A tyrosine on a helix of the target, a 4Fe-4S ferredoxin-type domain-containing protein, is the landmark of this binding site. A phenylalanine and a leucine lie beside it, and a nearby strand and loop extend the surface. The binder is an antibody Fv with a heavy chain (HC) and a light chain (LC).

Target sequence: MPEETELTYPRVEVDFDLCKGCGLCIVTCPVKCLEISPELNKKSYHPARYKGTGCTGCGLCFYTCPEPGAITVFPKDYKPEE

Starting design: VH: QVQLQESGPGLVKPSETLSLTCTVSGGFDPKSPYAWGWIRQPPGKGLEWIGSIFSVGITNYNPSLKSRVTISVDTSKNQFSLKMNSMTAADTAVYYCARIEFGLFSSGPLYVSLEVDYWGQGTLVTVSS VL: QSALTQPPSVSGAPGQRVAISCTGSSANSKYKSAFHWYQQLPRTAPKLLIYGNSKRPSGVPDRFSGSQSGTSASLVITGLQPEDEADYFCQSFESKNSYLVFGTGTKVTVL

Folding the sequences together gives this model.
Amino acid sequence: MPEETELTYPRVEVDFDLCKGCGLCIVTCPVKCLEISPELNKKSYHPARYKGTGCTGCGLCFYTCPEPGAITVFPKDYKPEE
Amino acid sequence: QVQLQESGPGLVKPSETLSLTCTVSGGFDPKSPYAWGWIRQPPGKGLEWIGSIFSVGITNYNPSLKSRVTISVDTSKNQFSLKMNSMTAADTAVYYCARIEFGLFSSGPLYVSLEVDYWGQGTLVTVSS
Amino acid sequence: QSALTQPPSVSGAPGQRVAISCTGSSANSKYKSAFHWYQQLPRTAPKLLIYGNSKRPSGVPDRFSGSQSGTSASLVITGLQPEDEADYFCQSFESKNSYLVFGTGTKVTVL
Repeated sequence: MPEETELTYPRVEVDFDLCKGCGLCIVTCPVKCLEISPELNKKSYHPARYKGTGCTGCGLCFYTCPEPGAITVFPKDYKPEE
Repeated sequence: QVQLQESGPGLVKPSETLSLTCTVSGGFDPKSPYAWGWIRQPPGKGLEWIGSIFSVGITNYNPSLKSRVTISVDTSKNQFSLKMNSMTAADTAVYYCARIEFGLFSSGPLYVSLEVDYWGQGTLVTVSS
Repeated sequence: QSALTQPPSVSGAPGQRVAISCTGSSANSKYKSAFHWYQQLPRTAPKLLIYGNSKRPSGVPDRFSGSQSGTSASLVITGLQPEDEADYFCQSFESKNSYLVFGTGTKVTVL
């Protein structure tokens, strides 16, 4: 079983291989909690990534992302593994 | 309390452009999760979403109307507007401006929510020669 | 194919229970679309009645309730009153195309 990591909510996650690095989520985020990853994914893009703090759970990054399933926003009331 | 008021012409000739403005009182917050939208209702018929804009400039349009619709916002005037080109008789409807709340929540599953929490009173636009 | 399906009309006597169904399918990645309901009294703008599947805004009586299961939603009115005679529209979000999708509407008649 994978080791559980203590996470804070709200947060945003970006799928490393689905993201094509268009940067729309980064520009759109009101609190600037997303950045370009220095690493290349399997398709040779630099995907966006969560800085690890600051997300408010607003969901605008999800709304604007053109790649289905690339962005997941977990709201404040999210309860993992109930 | 938020109030929305449509303004613009009630009569438009065929092939001309409709131009409507919505004035927002009591809450045009640029950091809020609200979109500002236009919805229409032909007489005796259902509701059709035309399009919406977030204060940060993200727009979405109904694909059946997208080629002839532009929505814009002027935060300095607390207004947003609709322009619709090439009007025909089929476009005769009551036009509502709307505040649309976007949100994500969890209730077991994760949910996306887009609801209209405030409507303007509506303005009838008739397309006739 | 973009409208949610509702029965065109339902009716009931004062005090009775009526239910309105709302059905449609949507592509779902990691989120379900929440359903919302609007009441439109004659010659007035629609008014938000139920949001987030089952939540009532302030001022909406508790005889109005909503629920969601799969790709369907239901609005229930208990203790039907003459002032409940109106058109009712459901609405959801189309995640594939980011649309606000309205139902076809249901006229509630109080007998």

Every structure here is predicted, and every outcome is computed from those structures rather than measured. Numbering runs sequentially along each chain, not by an antibody scheme. Binder residues carry HC or LC, and the others belong to the target.

At the start, the landmark Tyr63 is surrounded by HC Phe54, HC Ile58, HC Asn60, HC Phe102, LC Phe93 and LC Ser98. The long CDR-H3 loop also reaches Phe62 and the stretch from Val73 to Tyr78. Each trial is built on, and compared with, the best design so far, called the current lead.

Trial 1. What happens with proline in place of HC Val112, a CDR-H3 residue that rests against Phe62?

Result: The modelled interface deteriorates sharply, and the change is dropped. The binder can no longer be placed reliably on the target, so there are no new contacts to read. Proline restricts the backbone and removes its amide hydrogen, which may disturb the shape of the loop.

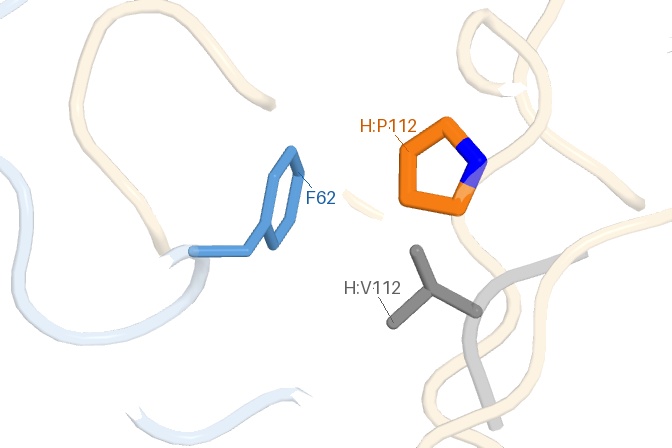
Proline in place of HC Val112 near Phe62, with the old side chain in gray, the new one in orange and the target in blue. Throughout, dashed lines are the polar contacts of just the one model drawn; the text follows the consensus of the predictions, so the two can differ.

Trial 2. How does the design fare with histidine in place of HC Ser106 and alanine in place of HC Leu110? Both sit in CDR-H3. The serine touches Asp77 and Tyr78, with a backbone hydrogen bond to Asp77, while the leucine lies against Phe74, Pro75 and Tyr78.

Result: A large deterioration of the modelled interface rules out the pair, and no dependable binding arrangement emerges. Alanine may give up useful hydrophobic packing, or histidine may crowd the target's loop, but this trial cannot separate the two.

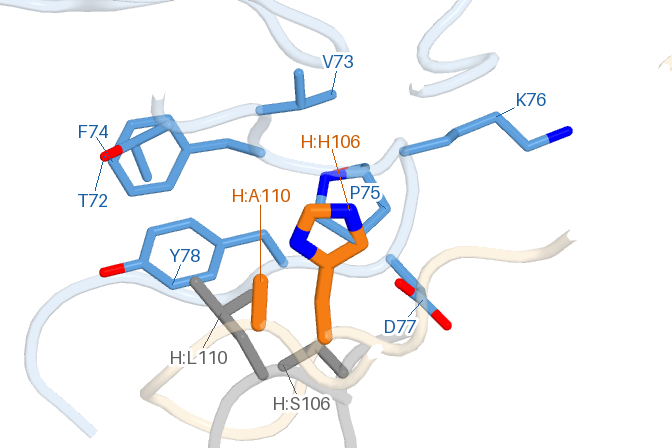
Histidine in place of HC Ser106 and alanine in place of HC Leu110, overlaid on the earlier design's pose beside target residues Thr72 to Tyr78.

Trial 3. What does phenylalanine do in place of HC Val112, the small branched side chain next to Phe62?

Result: The modelled interface deteriorates, so valine stays. The new ring reaches both Phe62 and Tyr63, and HC Phe54 picks up Thr64. However, HC Ile58 and HC Asn60 lose contact with Tyr63, including the asparagine's hydrogen bond. The added bulk probably shifts how the helix sits against CDR-H2, so a local gain comes at a cost elsewhere.

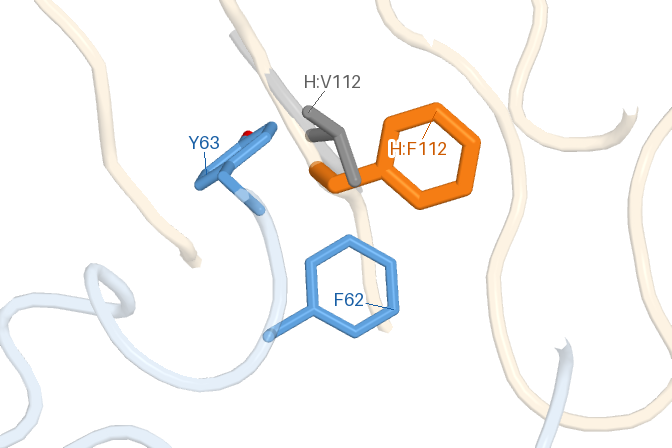
Phenylalanine in place of HC Val112, shown with Phe62 and Tyr63.

Trial 4. What follows from tryptophan in place of HC Leu104, together with phenylalanine in place of HC Leu110? The first of these CDR-H3 leucines meets Gly59 and Val73, and the second covers Phe74, Pro75 and Tyr78.

Result: The modelled interface deteriorates greatly, and neither change is kept. The prediction leaves the binder's position uncertain. Both replacements are still hydrophobic, so size or shape is the likelier problem, although neither can be blamed alone.

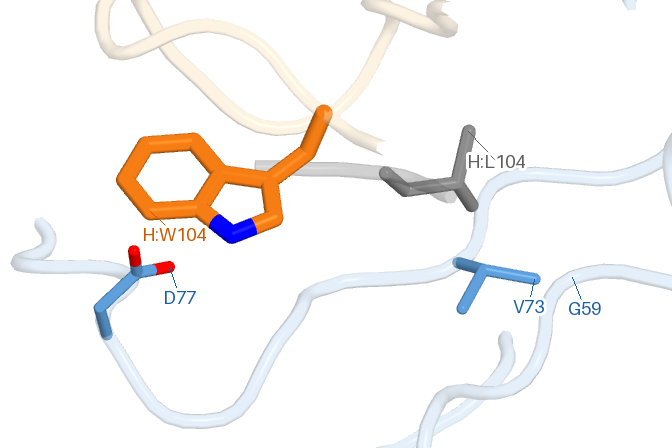
Tryptophan in place of HC Leu104, overlaid on the earlier design's pose with Gly59, Val73 and Asp77.

Trial 5. What about asparagine in place of HC Leu104, as a single change at the contact with Gly59 and Val73?

Result: Again the modelled interface deteriorates severely, with no trustworthy placement of the binder, and the leucine remains. Asparagine is close to leucine in size, but its amide needs hydrogen-bond partners. A surface of glycine and valine probably offers too little to repay the loss of water around it.

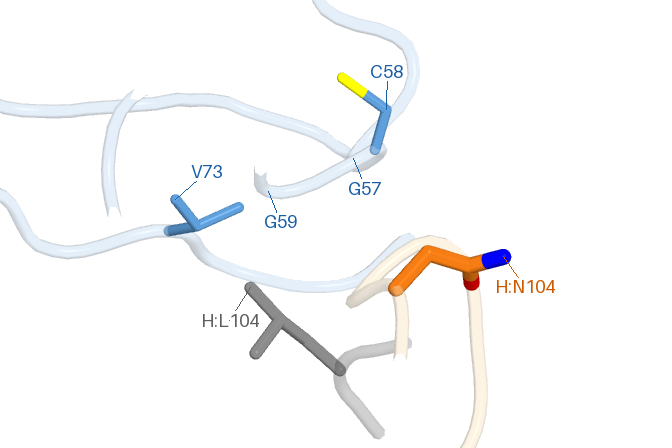
Asparagine in place of HC Leu104, shown with Gly57, Cys58, Gly59 and Val73.

Trial 6. What is the effect of leucine in place of LC Lys30, a CDR-L1 residue that only grazes Thr72?

Result: The deterioration of the modelled interface is large, and the starting design is still the current lead. No reliable complex is predicted, and the faint original contact does not explain the loss. The position may need a flexible polar side chain, or the lysine may help shape its loop.

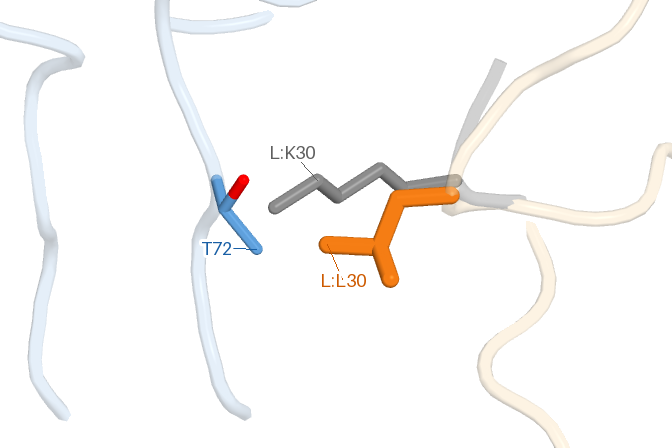
Leucine in place of LC Lys30, beside Thr72.

Trial 7. What comes of lysine in place of HC Asn60 and isoleucine in place of HC Phe102? The asparagine, in CDR-H2, touches Tyr63 and hydrogen-bonds to it. The phenylalanine, in CDR-H3, lies across Gly59, Leu60 and Tyr63.

Result: The modelled interface improves, and both changes enter the current lead. HC Lys60 lies against Thr64, while HC Ile102 holds on to Leu60 and Tyr63. Nearby, HC Phe54 gains Thr64 and HC Val56 reaches Val27 and Thr28, though HC Ile58 leaves Tyr63. The pair seems to let CDR-H2 settle over a wider area, but the share owed to each change is unknown.

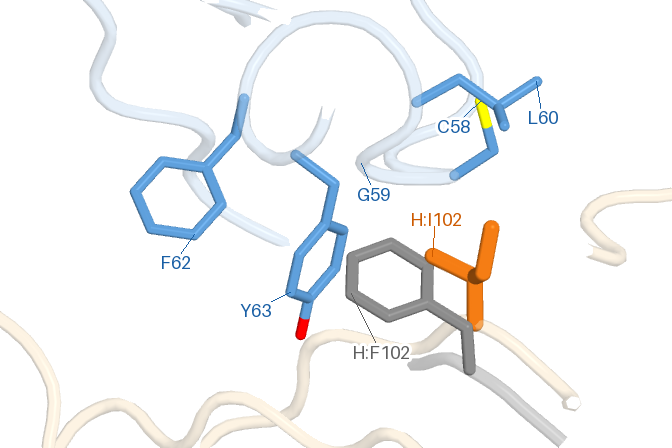
Isoleucine in place of HC Phe102, shown with Cys58, Gly59, Leu60, Phe62 and Tyr63.

Trial 8. How does the design respond to leucine in place of HC Ala35, a CDR-H1 residue with no consistent contact with the target?

Result: This change improves the modelled interface and is carried forward. The leucine reaches Tyr63, as does HC Lys60, and HC Pro33 now meets Leu60. HC Phe54 trades Tyr63 and Thr64 for Thr28, and HC Val56 lets go of Val27. The longer hydrophobic side chain probably fills space beside the tyrosine ring that alanine leaves open.

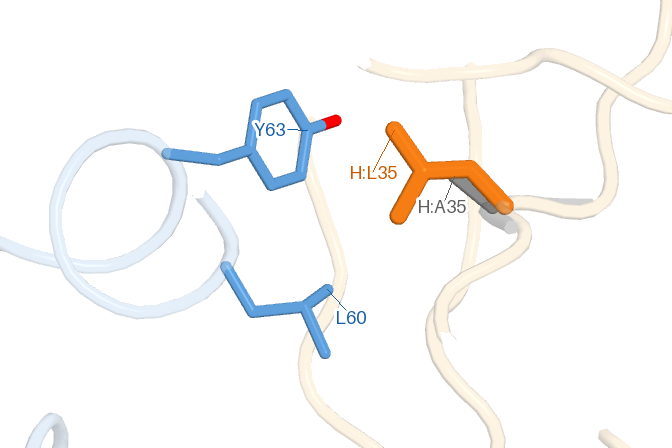
Leucine in place of HC Ala35, shown with Leu60 and Tyr63.

Trial 9. What happens with tyrosine in place of HC Ser55, which sits in CDR-H2 without a lasting contact to the target?

Result: The modelled interface is essentially unchanged, and the current lead keeps its serine. The tyrosine finds no stable partner either, which suggests that this position lies outside the contact surface.

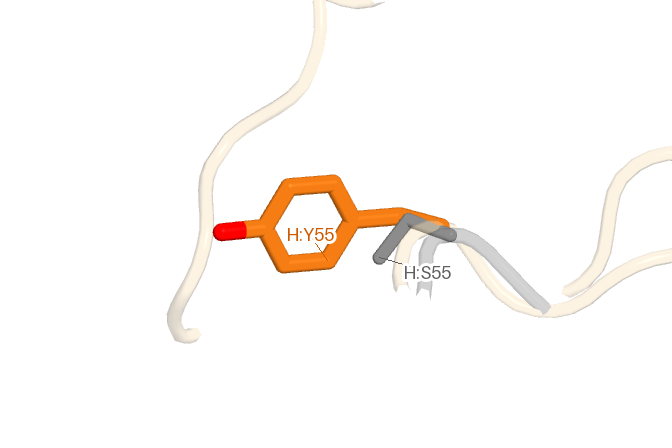
Tyrosine in place of HC Ser55, with no target residue near enough to draw.

Trial 10. What do phenylalanine in place of HC Leu104 and alanine in place of HC Ser106 do together? The leucine touches Gly59 and Val73. The serine touches Asp77 and Tyr78 and makes a backbone hydrogen bond to Asp77.

Result: Together they improve the modelled interface, and both join the current lead. HC Phe104 keeps Gly59 and Val73 and adds Phe62 and Pro75. HC Ala106 retains Tyr78 but loses Asp77, hydrogen bond included. A flat ring bridging the target's helix and strand is a plausible source of the gain, though the alanine may contribute too. Beside trials 4 and 5, this suggests a hydrophobic space that suits phenylalanine and may be too tight for tryptophan.

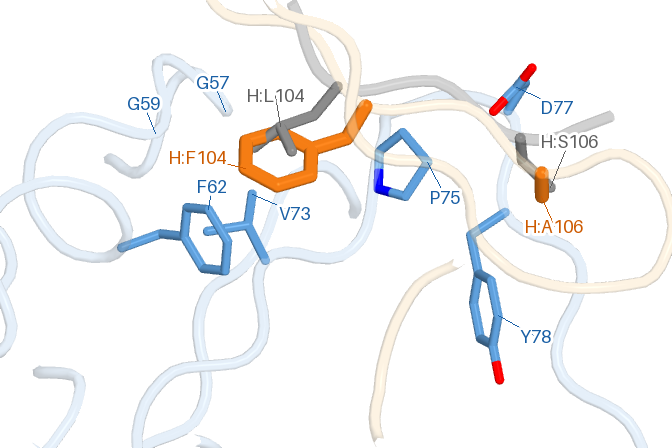
Phenylalanine in place of HC Leu104 and alanine in place of HC Ser106, shown with Gly57, Gly59, Phe62, Val73, Pro75, Asp77 and Tyr78.

Trial 11. What about valine in place of HC Ile58, a CDR-H2 residue that touches Thr28 and Thr64 in the current lead?

Result: The modelled interface stays about level, and the change is not adopted. Valine keeps Thr64 and meets Tyr63 instead of Thr28. The two similar branched side chains appear to offer comparable packing.

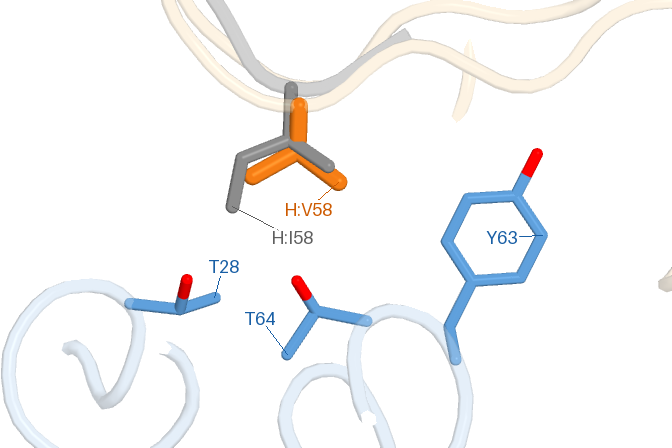
Valine in place of HC Ile58, shown with Thr28, Tyr63 and Thr64.

Trial 12. How does proline in place of HC Val112 fare in the current lead, where the valine still rests on Phe62?

Result: The modelled interface deteriorates steeply, and valine is retained. This time the contacts can be read: proline still touches Phe62, but LC Tyr31 loses its hydrogen bond to the backbone of Val73. A constraint on the CDR-H3 backbone may therefore be felt in the neighbouring light chain, even when the local contact survives.

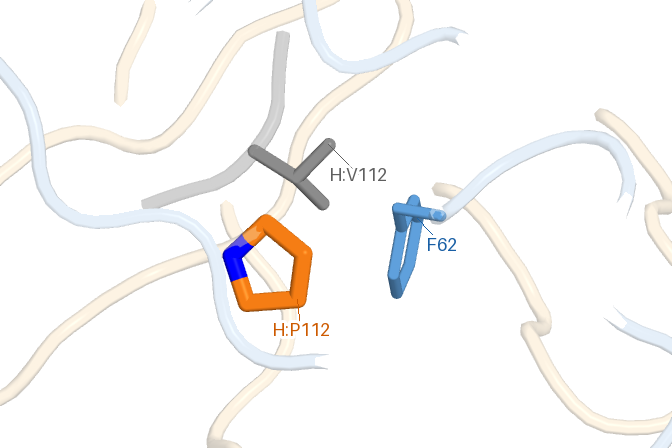
Proline in place of HC Val112, beside Phe62.

Trial 13. What if tyrosine in place of HC Ser55 accompanies proline in place of HC Val112? The serine has no regular target partner, and the valine contacts Phe62.

Result: The pair is discarded, as the modelled interface deteriorates heavily. The tyrosine makes no lasting contact, and proline stays against Phe62. LC Tyr31 loses both its contact with Thr72 and its hydrogen bond to the Val73 backbone, bonding to the backbone of Ile71 instead. Trials 9 and 12 test these changes separately and point to proline as the likely cause.

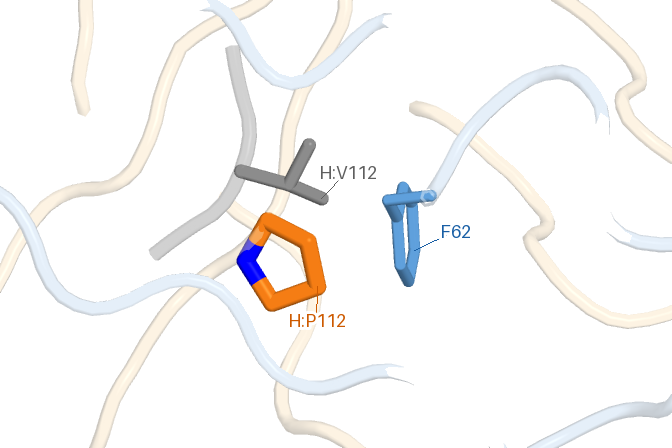
Proline in place of HC Val112 in the paired variant, shown with Phe62.

Trial 14. What does arginine do in place of LC Lys32, a CDR-L1 residue with no persistent target contact?

Result: There is no appreciable change in the modelled interface, and lysine stays. Arginine preserves the positive charge and likewise does not engage the target, so the exchange probably alters little at the binding surface.

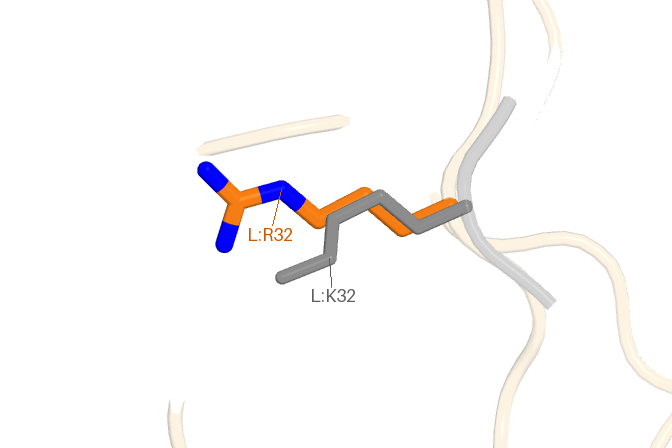
Arginine in place of LC Lys32, with no target residue close enough to show.

Trial 15. What follows from valine in place of HC Leu35 and phenylalanine in place of HC Leu110? The first leucine touches Tyr63, and the second lies on Phe74, Pro75 and Tyr78.

Result: The modelled interface holds roughly steady, and the current lead stands. Valine still reaches Tyr63, which also gains contact with HC Phe54 and HC Ser52, including a hydrogen bond with the serine. HC Phe110 leaves the leucine's patch and only brushes Thr72, while HC Ala106 loses Tyr78. Gains around Tyr63 may offset losses around Tyr78. That phenylalanine is tolerated here casts suspicion on the tryptophan of trial 4, although the surrounding sequence differs.

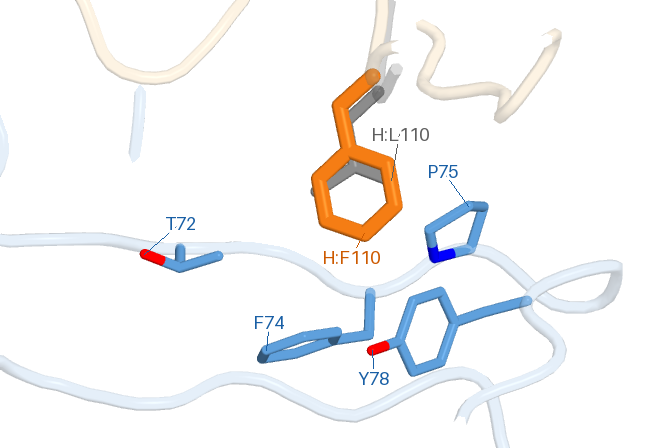
Phenylalanine in place of HC Leu110, shown with Thr72, Phe74, Pro75 and Tyr78.

The best design overall comes from trial 10 and carries HC Leu35, HC Lys60, HC Ile102, HC Phe104 and HC Ala106. Its modelled interface is greatly improved over the start and is predicted with confidence.

Final design: VH: QVQLQESGPGLVKPSETLSLTCTVSGGFDPKSPYLWGWIRQPPGKGLEWIGSIFSVGITKYNPSLKSRVTISVDTSKNQFSLKMNSMTAADTAVYYCARIEIGFFASGPLYVSLEVDYWGQGTLVTVSS VL: QSALTQPPSVSGAPGQRVAISCTGSSANSKYKSAFHWYQQLPRTAPKLLIYGNSKRPSGVPDRFSGSQSGTSASLVITGLQPEDEADYFCQSFESKNSYLVFGTGTKVTVL

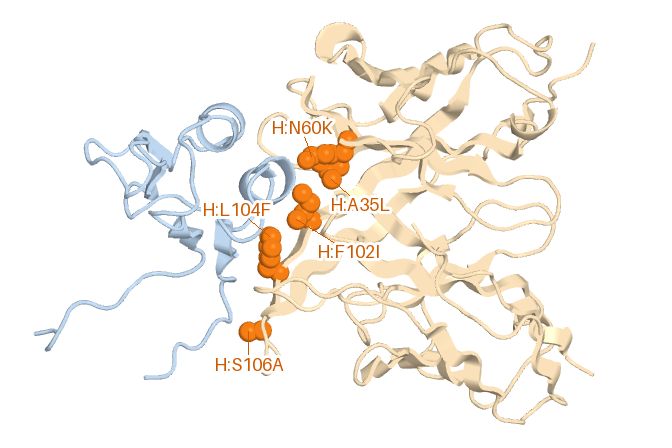
The whole final complex, with the target in pale blue, the binder in pale orange and the side chains that differ from the start as orange spheres.

The predictions favor a binder that wraps Leu60, Phe62 and Tyr63 in well-fitted hydrophobic side chains. HC Leu35, HC Ile102, HC Leu114 and LC Phe93 surround Tyr63, while HC Pro33 and HC Phe54 help cover Leu60. HC Lys60 supplies a long polar side chain that lies along Tyr63 and Thr64 and hydrogen-bonds to the Tyr63 backbone. Of the retained changes, only leucine at HC 35 is shown to help on its own, since the others arrive in pairs.

Toward the strand, the models favor phenylalanine at HC 104 to span Gly59, Phe62, Val73 and Pro75, with a small residue at HC 106 beside Tyr78. Leucine at HC 110 covers Phe74, Pro75 and Tyr78, and a compact valine suits HC 112. LC Tyr31 hydrogen-bonds to the Val73 backbone, and in the final design LC Lys30 bonds to Thr72 and the Gly69 backbone, which a leucine side chain could not do.

The predictions argue against proline or phenylalanine at HC 112, asparagine at HC 104 and leucine at LC 30. Tryptophan at HC 104, histidine at HC 106 and alanine at HC 110 are suspect, though each appears only in a pair. The changes tried at HC 55, HC 58 and LC 32 make little difference by themselves. Overall, the models reward hydrophobic bulk where it fills an open space without displacing the loops around it.